# Nanobody mutants against a HicA-family toxin

The target was a bacterial addiction module toxin of the HicA family.

Target sequence: MKYKEVIKKLKQMGCEEIPRKGGGSHRKWYNPSNKVVVSIPDWGNKDLKLGTLRKIIRQLDLDWEEFKNL

Starting nanobody, numbered sequentially like the target: QVQLQESGGGLVQAGGSLRLSCAASGQIDDSYSMGWFRQAPGKEREFVALIILFDGDTYYADSVQGRFTISRDNAETTVYLQMNSLKPEDTAVYYCAAAEFVISIRSSKYDYWGQGTQVTVSS

In silico complex, binder last:
Amino acid sequence: MKYKEVIKKLKQMGCEEIPRKGGGSHRKWYNPSNKVVVSIPDWGNKDLKLGTLRKIIRQLDLDWEEFKNL
Amino acid sequence: QVQLQESGGGLVQAGGSLRLSCAASGQIDDSYSMGWFRQAPGKEREFVALIILFDGDTYYADSVQGRFTISRDNAETTVYLQMNSLKPEDTAVYYCAAAEFVISIRSSKYDYWGQGTQVTVSS
Repeated sequence: MKYKEVIKKLKQMGCEEIPRKGGGSHRKWYNPSNKVVVSIPDWGNKDLKLGTLRKIIRQLDLDWEEFKNL
Repeated sequence: QVQLQESGGGLVQAGGSLRLSCAASGQIDDSYSMGWFRQAPGKEREFVALIILFDGDTYYADSVQGRFTISRDNAETTVYLQMNSLKPEDTAVYYCAAAEFVISIRSSKYDYWGQGTQVTVSS
């Protein structure tokens, strides 16, 4: 799953991107329901590893099955 | 796997300074946040400071803002806590912690912990 698809699902689940303070390949994403912030690697057309993605979703306190099925 | 080792703790007089180090080894990269927590006897572990390894952004607990500085070595995965204007209430065991992808002041979000280093500030 690539960064663009990940963030599309996160937006559908109510998460928001926090504007970057600097350059680089990581983006900050925010879950307003619990105020958790995560840093997500934007590797463009390169897939994020499944373990990385599961950890990010867990850190956001989001449901994995809901995320996966969107 | 990440392993963390703190050093630099000790006894210091009030108003003094101390620098803690946390050496990280294993599979740690710029996707991590690293931070310091502390625990005094009979109290809950509390957040002190964190640094986001990717962009160098830092956060501090209100109780240490302006007195403590978290930083990192650009060449190595070592994080420092410079503690200035120390007070007796800063006496605690200081723990280094690391978490992948999350940016949080909550200790429950951190997967990796050092063994702790004692800081004692005498009046």

The structures and effects described here are a structural model's predictions, plausible but never measured.

## The CDR loops and the target's strands

In the model, I103E+D111H rendered the binder less sticky toward the target. In the parent, CDR3 residue I103 lay against target K28 and V37 and paired its backbone with V37, while D111 only grazed target R58 and Q59. The mutant could not be placed reliably. A carboxylate may have suited the greasy contact poorly, even near a lysine, but the two mutations were not separated.

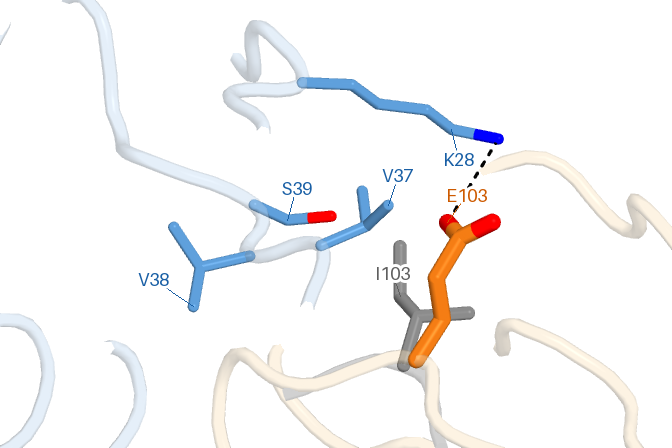
I103E beside target K28, V37, V38 and S39, with the old side chain gray, the new one orange and target residues blue. The close-ups each come from a single predicted structure, whose polar contacts are dashed; some don't hold up in repeat predictions, and the text doesn't count them.

The model suggested that D30L+S31D, both in CDR1, left affinity higher than before. D30 had made no steady contact, whereas L30 brushed target S25 and H26. D31 kept the hydrogen bond that S31 had made to target H26, perhaps as a better acceptor. Either mutation could have supplied the gain, and the mutant became the parent.

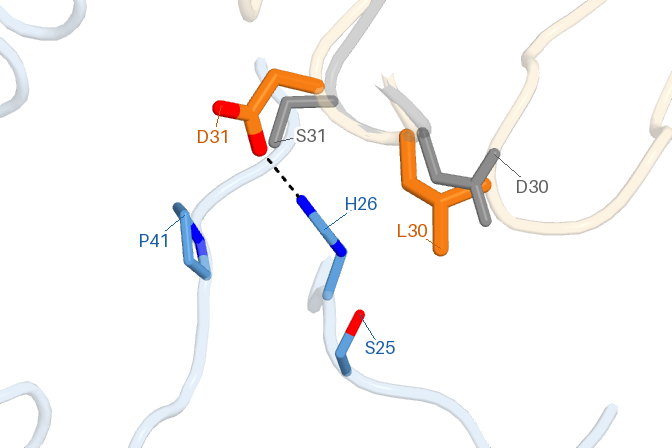
D30L and S31D near target S25, H26 and P41.

For binding, Y59G+V102W presumably made the binder far inferior to the parent. Y59 in CDR2 had lightly touched target K28, and V102 in CDR3 had rested on target Q59. No dependable complex emerged. Tryptophan may have crowded the target helix, or glycine may have loosened CDR2.

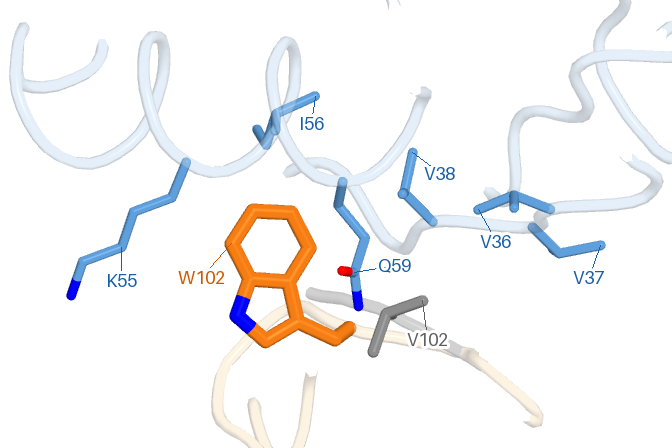
V102W among target V36, V38, K55, I56 and Q59.

I103W alone rendered the modelled binder much less sticky, with no trustworthy placement on the target. Isoleucine had fitted against target K28 and V37 while its backbone paired with the strand. Such pairing holds a side chain close to the surface, so an indole probably lacked room.

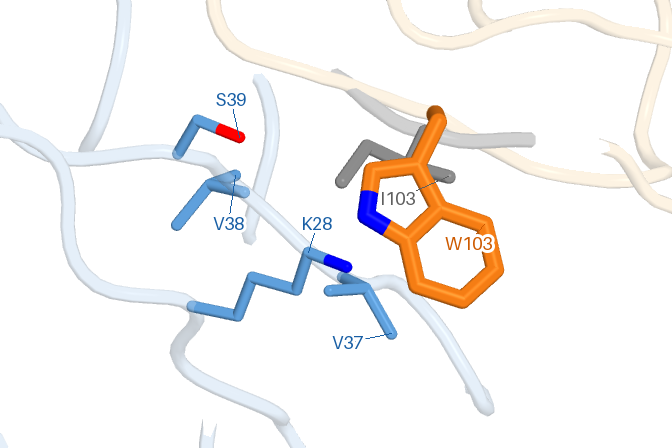
I103W against target K28, V37, V38 and S39.

The model suggested that F54I+F101W left affinity far lower. In CDR2, F54 had covered target H26, K28 and S39. In CDR3, F101 had paired its backbone with target S39 and set its ring among P41, T52, K55 and I56, between strand and helix. The mutant's position was uncertain. The larger ring may have overfilled that hollow, although I54 could also have been responsible.

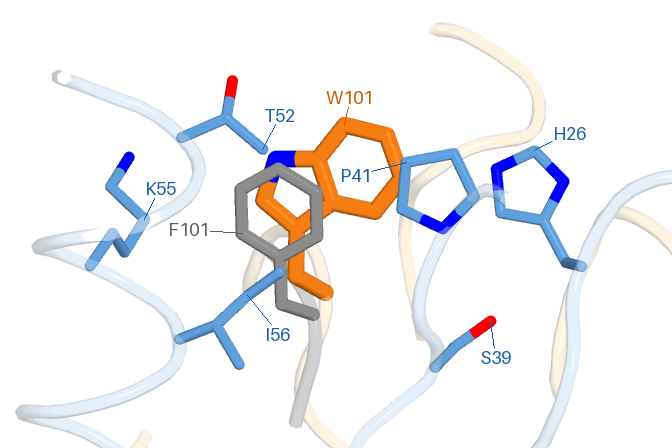
F101W among target S39, P41, T52, K55 and I56.

F54S+K109Y presumably made the binder far superior to the parent in binding, and both mutations were carried forward. S54 touched only target H26, giving up the phenylalanine's contacts with K28 and S39. In CDR3, K109 had hydrogen-bonded to the backbone of target Q59 and formed a salt bridge with D61, whereas Y109 merely skimmed target V36.

Elsewhere, binder L30 and V102 gained backbone hydrogen bonds to target H26 and Q59, respectively, and binder I103 reached target S39. Binder R106 lost its bond to the backbone of target N34, and binder D111 lost a salt bridge with target R58. The loops seemed to have settled differently, trading outlying polar contacts for a closer central fit.

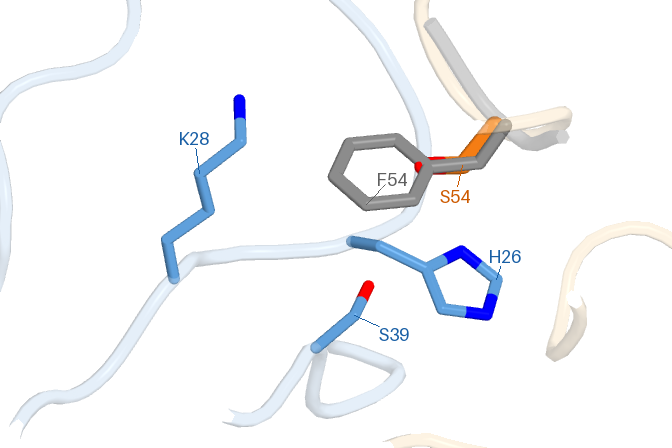
F54S beside target H26, K28 and S39.

## The hollow between strand and helix, and target H26

In the prediction, E100D+F101M rendered the binder much less sticky. D100 retained the glutamate's salt bridge with target K55 and backbone hydrogen bond to Q59. M101 kept the backbone pairing with target S39 and touched K55 and I56, but no longer reached P41 or T52. The newly gained contacts of binder L30, V102 and I103 also vanished. A flexible methionine probably filled the hollow less well than a flat ring, though the shorter acid may have contributed.

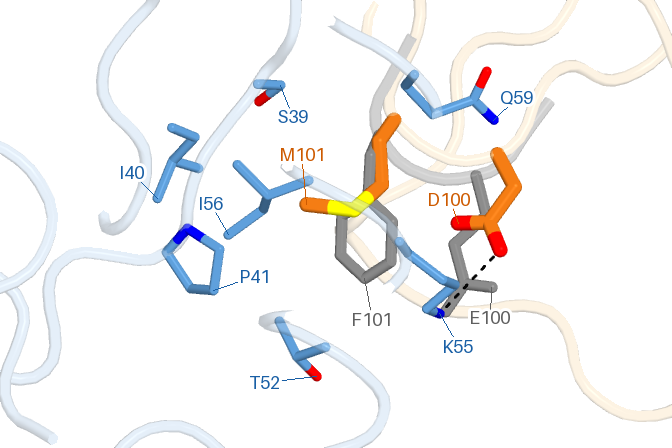
E100D and F101M with target S39, P41, T52, K55, I56 and Q59.

The model suggested that D31F+F101Y left affinity much lower, and it found no convincing arrangement. Phenylalanine at binder position 31 could not replace the aspartate's side-chain hydrogen bond to target H26. Tyrosine at 101 added a hydroxyl to a ring that had nestled against target P41 and I56. Either change might have disrupted the fit.

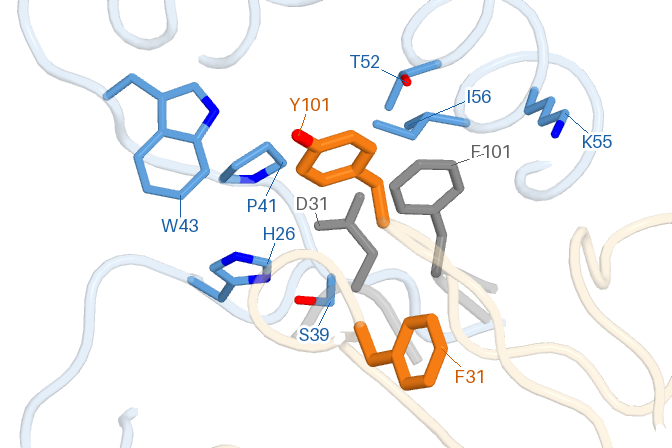
D31F and F101Y near target H26, S39, P41, T52, K55 and I56.

D31S+Y109K, which restored two starting residues, presumably made binding far inferior to the parent's. S31 still hydrogen-bonded to target H26, and K109 recovered its bonds to target Q59 and D61, but binder L30 lost its backbone bond to H26. Regaining a salt bridge was evidently not enough. The result favored keeping D31 and Y109 without showing which mattered more.

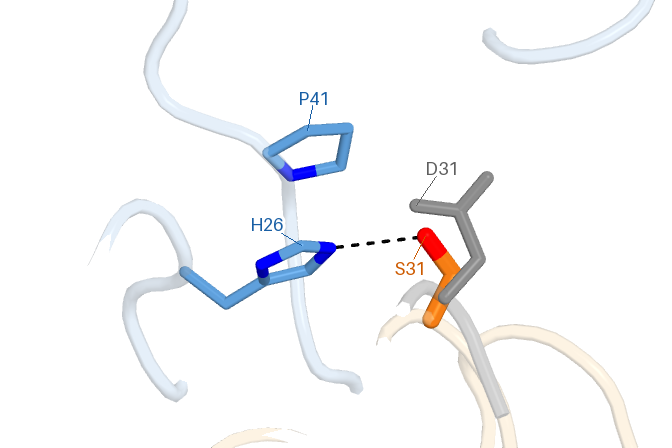
D31S beside target H26 and P41.

L30Y rendered the binder far less sticky in the model, which could no longer position it with certainty. L30 had bonded to target H26 through its backbone, something tyrosine could also do in principle. That contact therefore did not explain the loss, though the bulkier ring may have displaced CDR1.

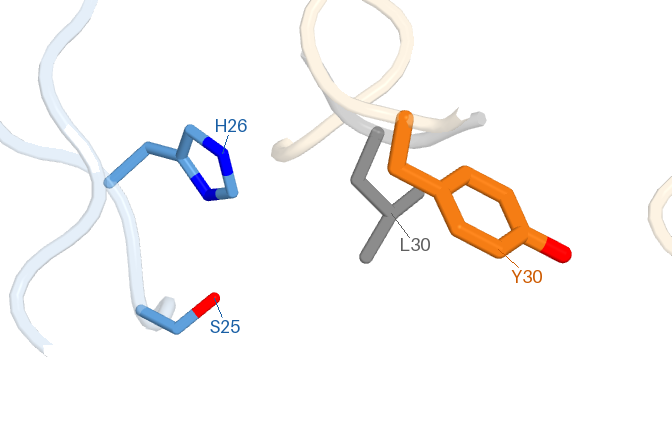
L30Y near target S25 and H26.

The model suggested that S54Q left affinity far below the parent's. Serine had sat against target H26, and with glutamine no reliable complex formed. The longer polar side chain may have disturbed the close fit around the histidine. Size alone was an incomplete explanation, since earlier parents had accommodated phenylalanine here.

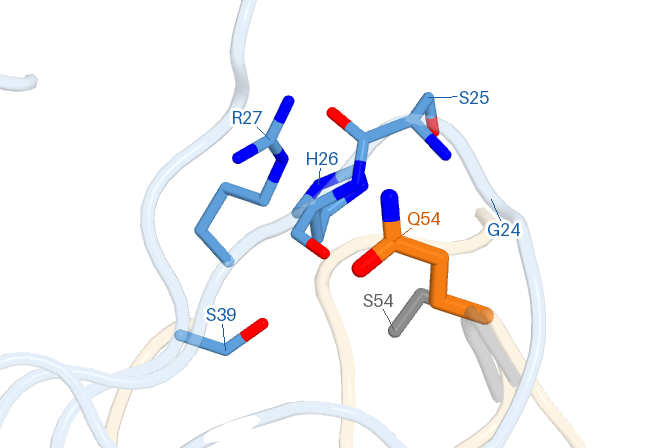
S54Q, laid onto the parent's pose, near target S25, H26, R27 and S39.

## CDR2 and the helix at target K55

S54I+E100D presumably made the binder a far poorer partner than the parent, and its placement became uncertain. The mutations replaced the serine against target H26 and shortened the acid paired with target K55. D100 had retained that salt bridge in E100D+F101M, so suspicion fell more on the branched isoleucine, without proof.

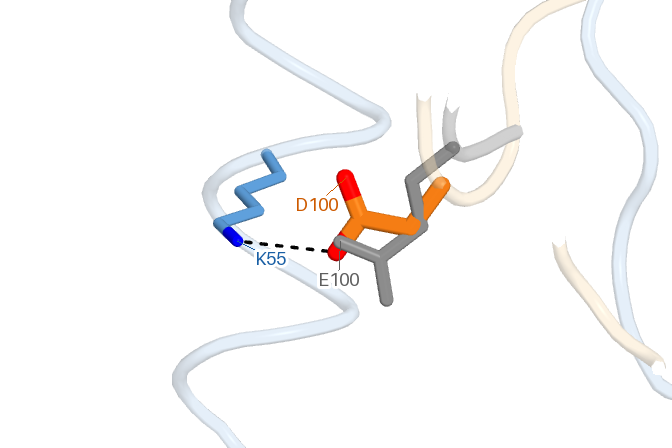
E100D beside target K55.

As computed, I52L+E100Y rendered the binder much less sticky. I52 in CDR2 had made only glancing contact with target K28, while E100 had engaged target K55 and Q59. The model gave no credible complex. Tyrosine removed the charge pairing and added bulk beside the helix, but leucine might also have altered the shape of CDR2.

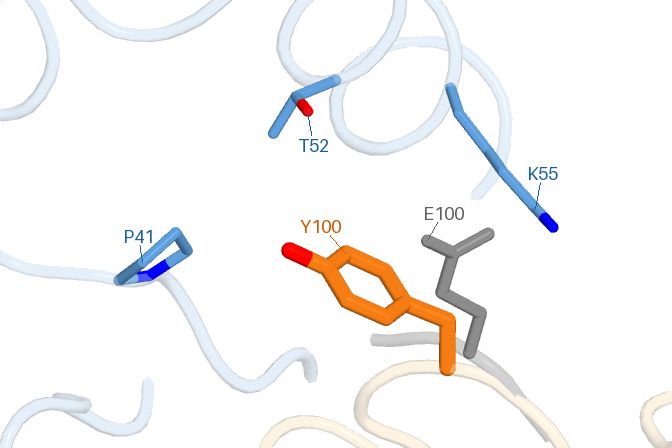
E100Y, laid onto the parent's pose, near target P41, T52 and K55.

The model suggested that E100Q left affinity higher than before, and this mutant became the parent. Glutamine replaced the salt bridge to target K55 with a hydrogen bond and kept the backbone bond to target Q59. Position 100 thus needed no negative charge. A neutral amide of the same length may have reached the lysine while costing less to strip of water.

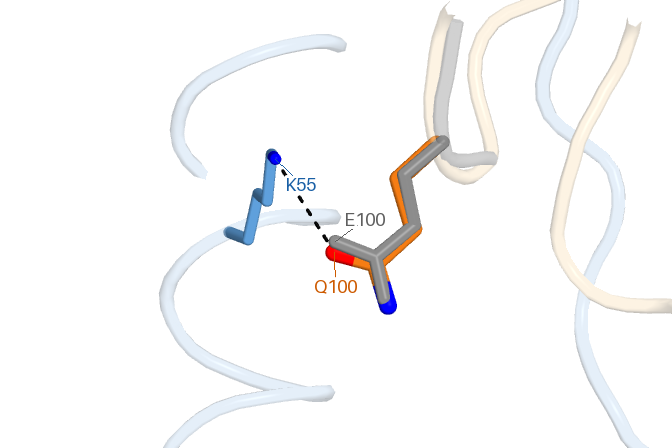
E100Q beside target K55.

S54I+Q100E presumably made the binder far inferior to this parent, with no secure placement. It gave up the serine at target H26 and returned an acid to the position facing target K55. Glutamate had been compatible with a well-defined complex before, which pointed to I54 as the larger problem. Every mutant carrying I54 had now lost a clear binding mode.

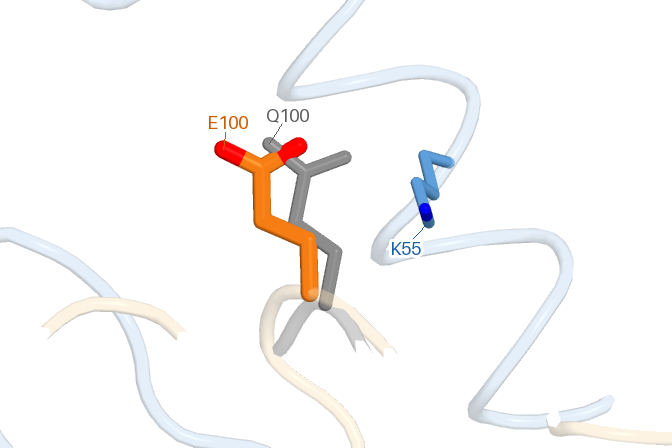
Q100E beside target K55.

## Around target K28 and S39

In the model, D57E+F101Q rendered the binder far less sticky and left its position unresolved. D57 in CDR2 had formed a salt bridge with target K28, and glutamate kept the charge but lengthened the reach. Glutamine put a polar amide where F101 had met target P41, T52, K55 and I56. Losing the ring seemed the likelier cause, although it was not tested alone.

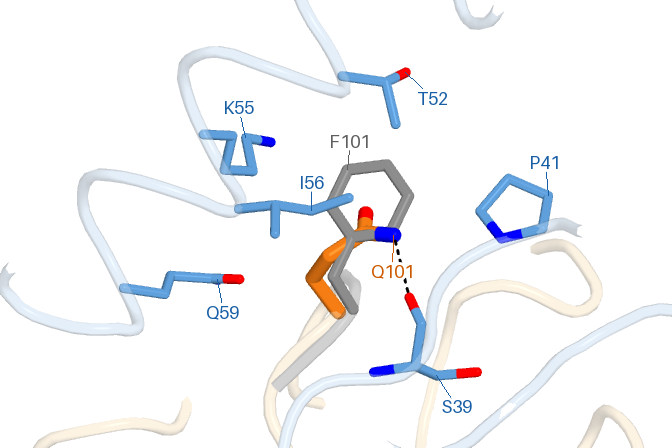
F101Q among target S39, P41, T52, K55, I56 and Q59.

The model suggested that I103V left affinity lower than before. Valine preserved both the backbone pairing and the side-chain contact with target V37, but fell short of target K28 and S39. Isoleucine's extra carbon apparently helped cover the strand surface.

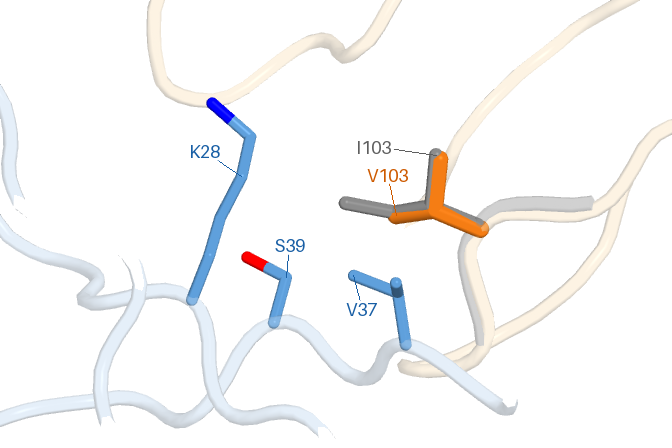
I103V against target K28, V37 and S39.

Y59L presumably left the binder on par with the parent in binding, and it was not carried forward. The tyrosine had only brushed target K28, and leucine made no lasting contact. The aromatic ring at this edge of the interface seemed dispensable.

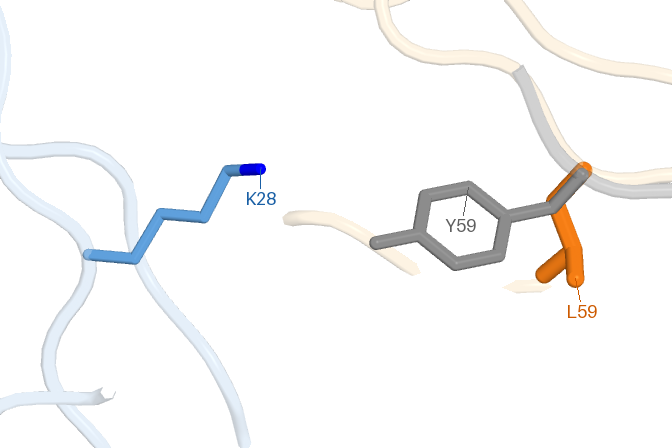
Y59L near target K28.

## What the target wants from a binder

The best design carried D30L+S31D+F54S+E100Q+K109Y. It was predicted to bind far better than the starting nanobody, through a well-defined interface.

Its sequence: QVQLQESGGGLVQAGGSLRLSCAASGQIDLDYSMGWFRQAPGKEREFVALIILSDGDTYYADSVQGRFTISRDNAETTVYLQMNSLKPEDTAVYYCAAAQFVISIRSSYYDYWGQGTQVTVSS

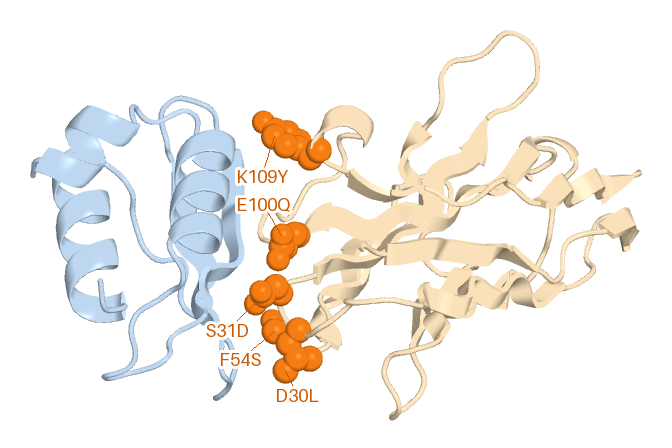
The whole final complex, with the target pale blue, the binder pale orange and side chains that differ from the start as orange spheres.

The predictions favored a CDR3 that paired its backbone with target V37 and S39 and carried closely fitting hydrophobic side chains. Binder position 101 did best with phenylalanine, set among target P41, T52, K55 and I56. Every replacement fared much worse, though always alongside another mutation. Position 103 preferred isoleucine, with valine apparently too short and tryptophan too large. Along the helix, the model favored neutral Q100 facing target K55, with the backbones of Q100 and V102 bonded to target Q59. Binder D111 also formed a salt bridge with target K55 in the final complex.

Around target H26, the preferred binder residues were L30, hydrogen-bonding D31 and a small serine at 54. Binder D55 and D57 supplied negative charge to target K28. Y109 belonged to the favored combination despite little direct contact, and position 59 tolerated leucine.

The predictions argued against large aromatics at binder positions 30 and 103, glutamine or isoleucine at 54, and, less certainly, added bulk at 100 to 102. They also gave little reason to preserve the salt bridges from positions 100 and 109, since the best design did without them.